The target is a HEPN domain-containing protein from Cupriavidus: MSVGALEILRCATVIAEAAHGEANFRSAISRSYYAAYHAAHAWHRALPVPGRANGRGDRHETLVSQLYHPGIRCGHPLYGRSIALARMLNRGRVLRLQADYRIGGEIDRAQMRRALANNARIVIRCQEQLDDMGDAMPDALAT

The starting binder is an antibody Fv: VH: QITLKESGPTLVKPTQTLTLTCTFSGFSLSTDGVLLSWIRQPPGKALEWLASIDWDDDKFYNPSLKSRLTVTKDTSKNQVVLTMTNMDPVDTATYYCARLGRPEEAYWGQGTLVTVSS VL: DIQMTQSPSSLSTSVGDRVTITCRASQDVGGLLAWYQQKPGKAPKLLIYDASKLASGVASRFSGSGSGTDFTFTISSLQPEDVATYFCQQYNTDLLTFGQGTKLEIK

Modelled complex:
């Protein structure tokens, strides 16, 4: 991968900072969601056991399902984190669908900023949680 | 052991503001994936979700009631507070707080009946 | 908002009978659906999560199936203690919604 989630997010932020109208708001939402999806997908692939998909929906819905249905045990520190990411990513997915496909609606700057904040938090937390996955793995050096 | 308990007035006059407190133990609201929700049930009627607050202090409100609702938390006291303005007799219900956010578990308080009448 | 519609609204049947309750979502919720039991004067109790998974401590006569928009809740052999209202709840979105409930009685 030659472009990381943080680089994609930075691009979305530049669009948002320069935004003058609804089309720019919609574009910033869509790009920031793609960054969040990419980060969450990478985080999920780093898990010791993949989450369970329900076999329906597109790749975005599949990833949300997998994050909501962790294959790791419910007492594992990453169990709750996977579910938290599922909720955040699904919120971002819904906002992105509105931005891409609901032409008759209105999307204002405040909605753009809320979507960017949600999606940026996913990207950042995936980096932190990848670091914490190293800390949360069972300690093979037991005393 | 996870417990939740609702407290606040049981009788409120029309137009007054209702303030309910959920006091919980056995978990932290900052734990990833935890969502604390307020749900009400009028006598003999369906459950209606009111508001939620999550582990990141994000807040979610029932759109039909959003202008009347505020949810806040005090993590040092293990409390979540619901405020509902301009109470009306149709708001008479049992009010529950609940920890919902993880699929395999749900924890509900016993509920508190709030009656709105003159 | 995702509307949840249960059927039937009430049901009266005999001990030992199989009970079937359906729940339809106005939008696809995947498998993110729970079934609750509520007895008069009590808080709801989680029975089924993720459409089909039995919650801890719940009797095996309870089961759930379905995905997407159509879900089914089943009691394989009704017991006297199962007199209650049953309802579904979706958690695919942060705007939680509940079914209207199905009141179950024993003749």
């Amino acid at each position: 991968m030659s472009v990381g989630a943080l680089e994609i997010l930075r691009c979305a932020t530049v669009i948002a900072e320069a935004a003058h109208g609804e089309a720019n708001f919609r574009s910033a939402i869509s790009r920031s969601y793609y960054a969040a999806y990419h980060a969450a997908h990478a985080w999920h692939r780093a898990l010791p056991v993949p989450g369970r998909a329900n076999g329906r929906g597109d790749r975005h819905e599949t990833l949300v399902s997998q994050l909501y249905h962790p294959g790791i045990r419910c007492g594992h520190p990453l169990y709750g984190r996977s579910i938290a990411l599922a909720r955040m990513l699904n919120r971002g997915r819904v906002l992105r669908l509105q931005a891409d496909y609901r032409i008759g609606g209105e999307i204002d700057r405040a909605q753009m900023r809320r979507a960017l904040a949600n999606n940026a938090r996913i990207v950042i937390r995936c980096q932190e949680q990848l670091d914490d996955m190293g800390d949360a793995m069972p300690d093979a050096l037991a005393t | 052991q996870i417990t939740l308990k609702e407290s606040g007035p049981t009788l409120v006059k029309p137009t007054q503001t209702l303030t309910l407190t959920c006091t919980f133990s056995g978990f932290s609201l900052s734990t990833d994936g935890v969502l604390l929700s307020w749900i009400r049930q009028p006598p003999g009627k369906a459950l209606e979700w009111l508001a939620s607050i999550d582990w990141d202090d994000d807040k979610f409100y029932n759109p039909s009631l959003k202008s009347r609702l505020t949810v806040t938390k005090d993590t040092s006291k293990n409390q979540v507070v619901l405020t509902m303005t301009n109470m009306d007799p149709v708001d008479t219900a049992t009010y529950y707080c609940a920890r919902l956010g993880r699929p395999e578990e749900a924890y509900w308080g016993q509920g508190t009946l709030v009656t709105v009448s003159s | 908002d995702i509307q949840m519609t249960q059927s039937p609204s009430s049901l009266s049947t005999s001990v030992g009978d199989r009970v079937t309750i359906t729940c339809r979502a106005s939008q696809d919720v995947g498998g993110l659906l729970a079934w609750y039991q509520q007895k008069p004067g009590k808080a709801p109790k989680l029975l089924i999560y993720d459409a089909s998974k039995l919650a801890s401590g719940v009797a095996s006569r309870f089961s759930g199936s379905g995905s997407g928009t159509d879900f089914t809740f089943t009691i394989s052999s009704l017991q006297p203690e199962d007199v209650a209202t049953y309802f579904c709840q979706q958690y695919n979105t942060d705007l939680l919604t509940f079914g209207q409930g199905t009141k179950l009685e024993i003749k």

The site is mostly helical and rich in arginine, including Arg81, Arg87, Arg91, Arg121 and Arg125. It also offers nonpolar surface at Ile83, Ala84 and Met88, and a more polar stretch from Arg52 through Glu61 to His69.

Target residues have no prefix, while H: and L: mark the antibody's heavy and light chains, each numbered sequentially. All structures and binding outcomes here are computed, not measured. Each mutant is built on, and compared with, the best design so far, called the baseline.

## Mutant 1: L:Lys53Arg

L:Lys53 in CDR-L2 sits near Arg52, another positive charge. What does arginine do in its place?

Prediction: Binding strengthens, and the mutation joins the baseline. The like charges remain close, but L:Arg53 now rests against Arg52, perhaps because flat guanidinium groups can stack.

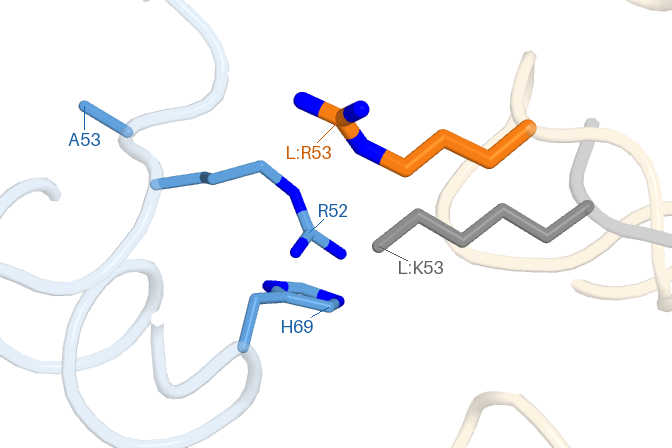
L:Lys53Arg near Arg52 and His69, with the old side chain gray, the new one orange and target residues blue. Here and below, any dashes link polar atoms that lie close in one sampled model; some don't hold up in repeat predictions, and the text doesn't count them.

## Mutant 2: L:Leu32Ile and L:Arg53His

L:Leu32 in CDR-L1 lies against Tyr68, and L:Arg53 against Arg52. How do isoleucine and histidine compare?

Prediction: Binding is about the same, so the baseline stays. Isoleucine preserves the Tyr68 contact, while histidine only grazes Arg52.

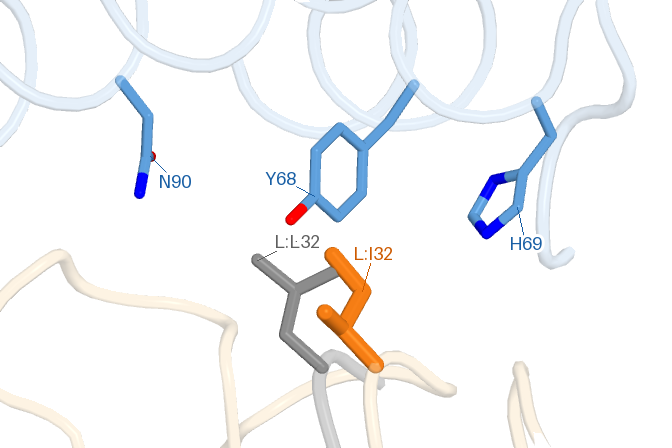
L:Leu32Ile with Tyr68, His69 and Asn90.

## Mutant 3: H:Gly101His and L:Asp94Arg

H:Gly101 in CDR-H3 brushes Ile83 and Arg87, while L:Asp94 in CDR-L3 forms salt bridges with Arg87 and Arg91. What if they become histidine and arginine?

Prediction: The pair greatly weakens binding and is dropped. No reliable pose emerges. Charge repulsion at L:Arg94 and crowding at H:His101 are both plausible causes.

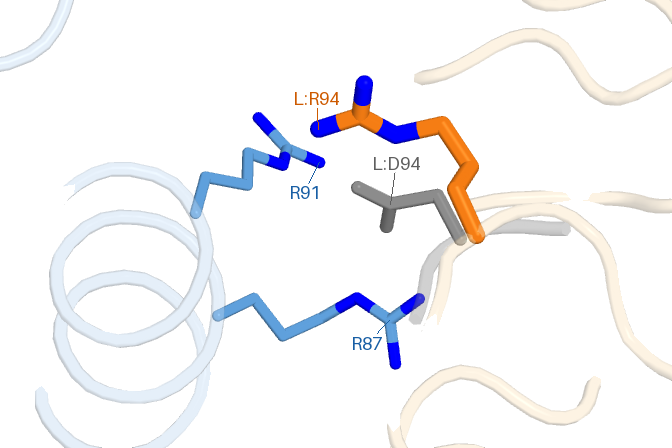
L:Asp94Arg laid onto the earlier design's pose, beside Arg87 and Arg91.

## Mutant 4: H:Arg102Gly and L:Leu32Val

H:Arg102 in CDR-H3 leans on Ile83, and L:Leu32 on Tyr68. Does shrinking both matter?

Prediction: Binding hardly changes, and neither mutation is kept. Valine still reaches Tyr68, while glycine just skims Arg87. New backbone hydrogen bonds to Arg87 may offset the lost links from L:Asp50 to His69 and L:Asp94 to Arg87.

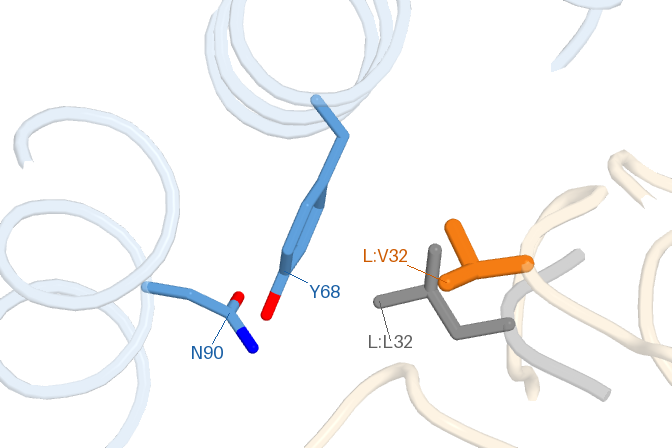
L:Leu32Val with Tyr68 and Asn90.

## Mutant 5: H:Leu35Val and L:Asp28Ala

H:Leu35 in CDR-H1 touches Arg87. L:Asp28 in CDR-L1 pairs with Arg56 but lies near the negative Glu61. What comes of trimming them to valine and alanine?

Prediction: Together they strengthen binding, and both carry forward. Valine still meets Arg87, alanine has no lasting contact, and His69 trades its hydrogen bond with L:Asp50 for one with L:Tyr91. A better fit or less repulsion could be responsible.

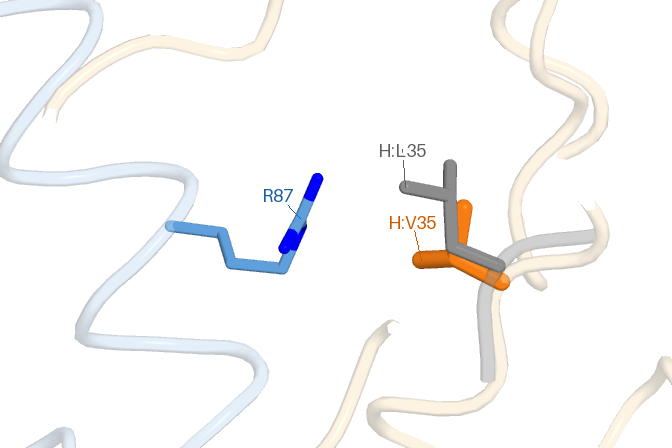
H:Leu35Val beside Arg87.

## Mutant 6: H:Gly33Asp and H:Asp54Ser

H:Gly33 in CDR-H1 lightly touches Gly80, Ile83 and Ala84, and H:Asp54 in CDR-H2 forms a salt bridge with Arg91. What if the first gains a carboxylate and the second loses one?

Prediction: Binding is far weaker, so the baseline stands. H:Asp33 presses on Gly80 and Ile83 and makes a backbone hydrogen bond to Arg87, but serine loses Arg91 and H:Trp55 comes off Arg87. A side chain so near the helix may disturb its neighbours.

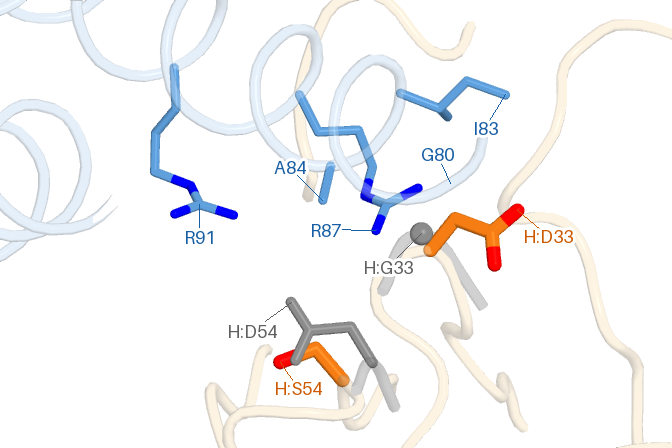
H:Gly33Asp and H:Asp54Ser with Gly80, Ile83, Ala84, Arg87 and Arg91.

## Mutant 7: H:Gly33Asp and H:Trp55Glu

H:Trp55 in CDR-H2 covers Ala84 and Arg87, on the helix that H:Gly33 skims. How do acidic residues fare at both positions?

Prediction: They weaken binding sharply and are discarded. H:Asp33 forms a salt bridge with Arg81 and H:Glu55 with Arg87, but the pose shifts and packing against His69 is lost. The new charge pairs apparently cannot make up for the altered fit.

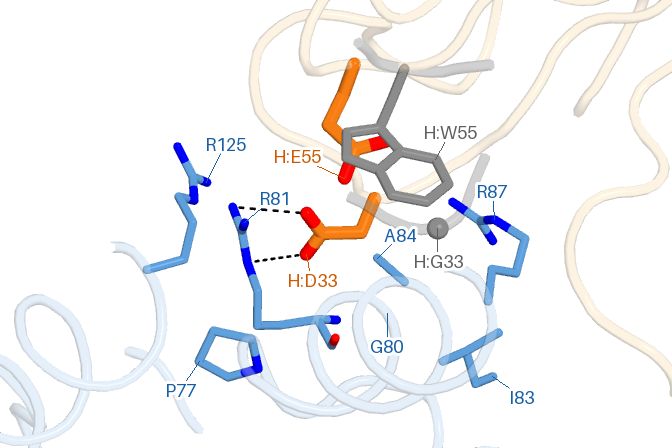
H:Gly33Asp and H:Trp55Glu with Gly80, Arg81, Ala84 and Arg87.

## Mutant 8: L:Gly30Ser and L:Gly31Phe

In CDR-L1, L:Gly30 has no consistent target contact and L:Gly31 scarcely reaches Asn54. What happens with serine and phenylalanine here?

Prediction: Stronger binding makes this the new baseline. Serine hydrogen-bonds to Glu61, and the phenyl ring lies across Asn54, Glu61 and Ser65. CDR-H3 also gains polar contacts, and these additions seem to outweigh the salt bridges that H:Asp54 and H:Asp58 lose with Arg91.

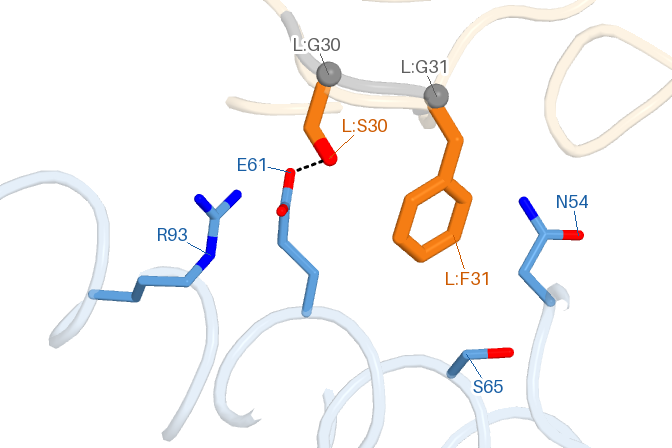
L:Gly30Ser and L:Gly31Phe near Asn54, Glu61 and Ser65, with the old binder laid onto the new pose.

## Mutant 9: H:Gly101Ala and L:Ser30Glu

H:Gly101 now makes a backbone hydrogen bond to Arg87, while L:Ser30 bonds to Glu61. What do alanine and glutamate change?

Prediction: Binding weakens, and both are set aside. Alanine loses the backbone bond. Glutamate pairs with Arg93 but sits against Glu61, where repulsion probably replaces a favorable hydrogen bond.

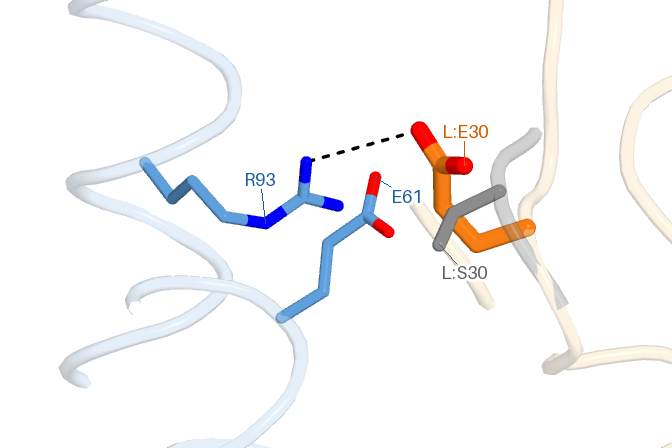
L:Ser30Glu with Glu61 and Arg93.

## Mutant 10: H:Gly33Val and L:Asp94Tyr

H:Gly33 skims the helix from Gly80 to Arg87, and L:Asp94 pairs with Arg87 and Arg91. How does the interface respond to valine and tyrosine?

Prediction: Binding falls steeply, leaving the baseline in place. There is no trustworthy pose to inspect, but valine may crowd the helix, and tyrosine cannot supply aspartate's charge.

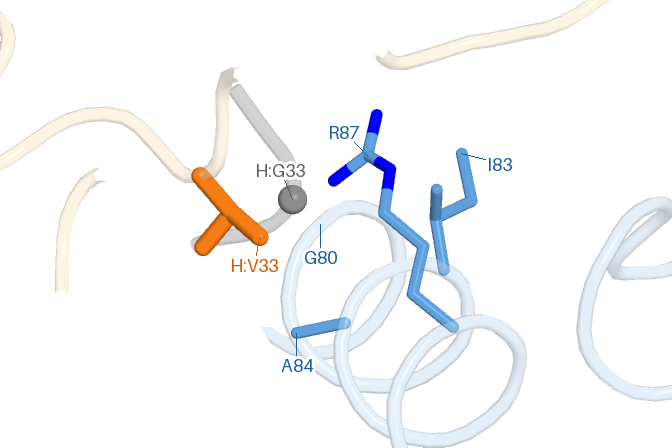
H:Gly33Val with Gly80, Ile83, Ala84 and Arg87.

## Mutant 11: H:Asp56Pro and L:Phe31Ile

H:Asp56 in CDR-H2 forms salt bridges with Arg121 and Arg125, while L:Phe31 covers Asn54, Glu61 and Ser65. What is the effect of proline and isoleucine?

Prediction: This combination weakens binding and is not kept. Proline hardly reaches Arg121, isoleucine retains only Asn54, and H:Trp55 loses Arg87 and Met88. Reduced contact in either loop could account for the loss.

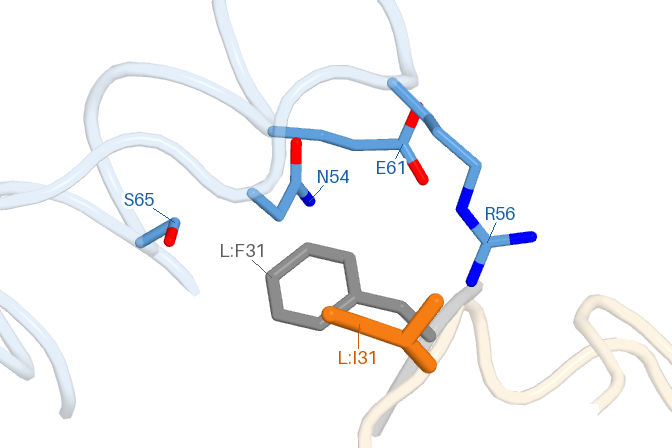
L:Phe31Ile with Asn54, Arg56, Glu61 and Ser65.

## Mutant 12: H:Arg102Ser

H:Arg102 lies against Tyr79 and Ile83 and hydrogen-bonds to the tyrosine. What if it shortens to serine?

Prediction: Binding is essentially unchanged, as is the baseline. Serine keeps only a faint touch on Ile83, suggesting that the arginine's contacts bring little net benefit.

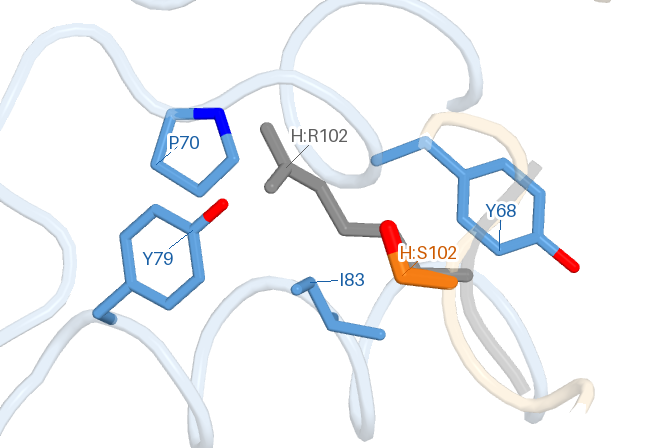
H:Arg102Ser with Tyr68, Pro70, Tyr79 and Ile83.

## Mutant 13: H:Gly101Ser and L:Phe31His

H:Gly101 has its backbone bond to Arg87, and L:Phe31 spans Asn54, Glu61 and Ser65. Where do serine and histidine leave things?

Prediction: Binding stays about level, and the baseline is retained. Serine preserves the backbone bond. Histidine hydrogen-bonds to Asn54, which may compensate for reduced packing.

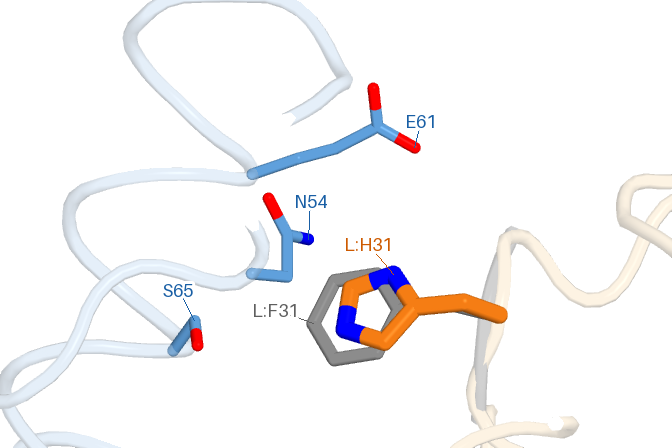
L:Phe31His with Asn54, Glu61 and Ser65.

## Mutant 14: L:Ser30Asn

L:Ser30 hydrogen-bonds to Glu61. How does asparagine, also polar but larger, behave there?

Prediction: It weakens binding, so serine stays. Asparagine touches Glu61 without forming the hydrogen bond, and a regained bridge from H:Asp54 to Arg91 does not compensate. The short hydroxyl side chain probably has the better geometry.

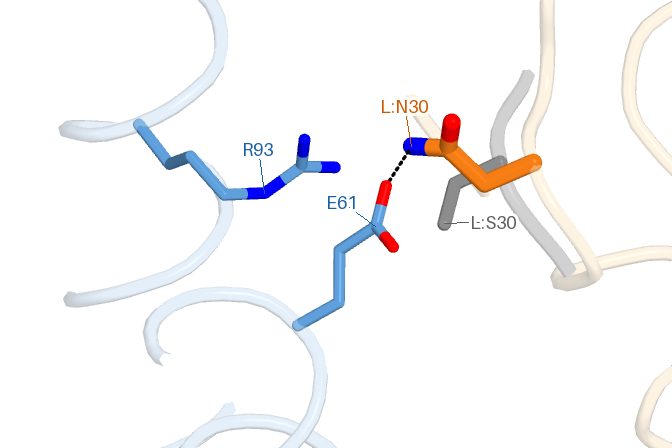
L:Ser30Asn beside Glu61 and Arg93.

## Mutant 15: L:Ser30Asn and L:Asp50Asn

L:Ser30 hydrogen-bonds to Glu61, and L:Asp50 in CDR-L2 to His69. What if both become asparagine?

Prediction: Binding is much weaker, and the pair is rejected. L:Asn30 only grazes Glu61. L:Asn50 still bonds to His69, but CDR-H3 loses contacts with Tyr79 and His69. The drop exceeds that from L:Ser30Asn alone, suggesting that the charge on L:Asp50 matters.

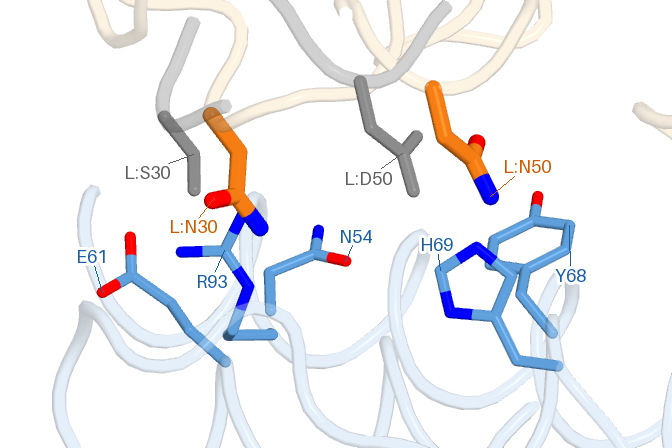
L:Asp50Asn and L:Ser30Asn with Glu61, Tyr68, His69 and Arg93.

## Mutant 16: H:Asp56Trp and L:Arg53Gln

H:Asp56 pairs with Arg121 and Arg125, and L:Arg53 rests on Arg52. What follows when neutral tryptophan and glutamine replace them?

Prediction: Binding is comparable, so neither is adopted. Glutamine makes scant contact with Arg52. Tryptophan spreads over Met88, Arg121 and Arg125, where packing and perhaps cation–π attraction may substitute for the salt bridges.

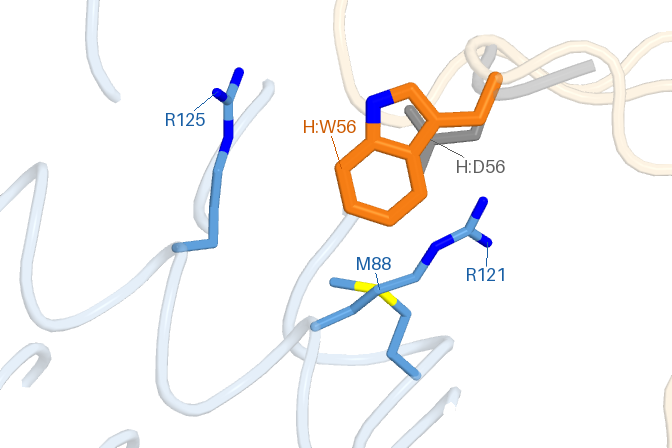
H:Asp56Trp with Met88, Arg121 and Arg125.

## Mutant 17: H:Leu36Val and L:Ala28Asp

Neither H:Leu36 in CDR-H1 nor L:Ala28 has a lasting target contact. Do valine and the original aspartate make a difference?

Prediction: There is no appreciable change in binding, and the baseline holds. Neither new residue engages the target. This hints that H:Leu35Val matters more than L:Asp28Ala in mutant 5, though neither is tested alone.

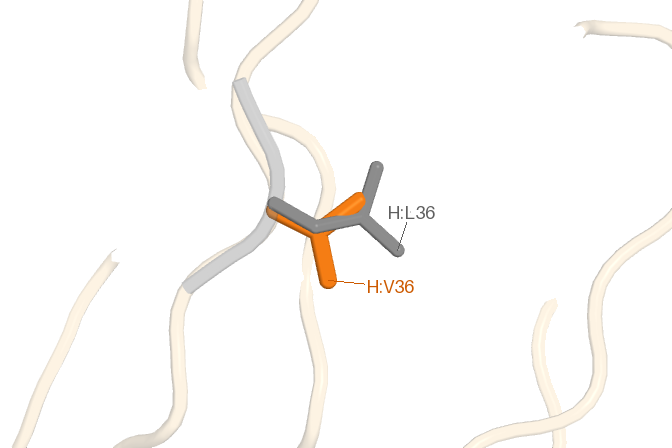
H:Leu36Val, with no target residue close enough to draw.

## What the target wants

The best design is mutant 8, predicted to bind far more strongly than the start. It carries H:Leu35Val, L:Asp28Ala, L:Gly30Ser, L:Gly31Phe and L:Lys53Arg.

Its sequence is: VH: QITLKESGPTLVKPTQTLTLTCTFSGFSLSTDGVVLSWIRQPPGKALEWLASIDWDDDKFYNPSLKSRLTVTKDTSKNQVVLTMTNMDPVDTATYYCARLGRPEEAYWGQGTLVTVSS VL: DIQMTQSPSSLSTSVGDRVTITCRASQAVSFLLAWYQQKPGKAPKLLIYDASRLASGVASRFSGSGSGTDFTFTISSLQPEDVATYFCQQYNTDLLTFGQGTKLEIK

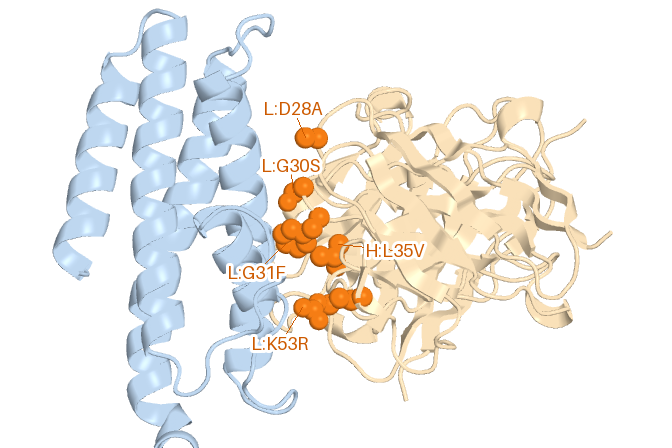
The final complex, with the target pale blue, the binder pale orange and side chains that differ from the start as orange spheres.

The predictions favor acidic residues facing the target's arginines: H:Asp32 at Arg81, H:Asp56 and H:Asp58 at Arg121, and L:Asp94 at Arg87 and Arg91. Nonpolar packing accompanies them, with H:Trp55 over Ala84, Arg87 and Met88, H:Val35 on Arg87 and H:Phe60 on Arg91. Close to this helix, small residues appear to fit best: glycine at H:33, and glycine or serine at H:101.

On the polar stretch, the models favor a short hydrogen-bond donor at L:30 for Glu61, an aromatic ring at L:31, aspartate at L:50 by His69, and arginine over lysine at L:53. H:Pro103 and H:Glu104 add contacts around His69. There is more freedom at H:102, among branched nonpolar residues at L:32, and at H:56, where tryptophan appears tolerated.

The predictions argue against asparagine or glutamate at L:30, a side chain at H:33, proline at H:56, and giving up H:Trp55, L:Asp50 or L:Asp94, although most of these warnings rest on paired mutations. Even on this arginine-rich surface, extra negative charge is not expected to strengthen binding if it disrupts the fit.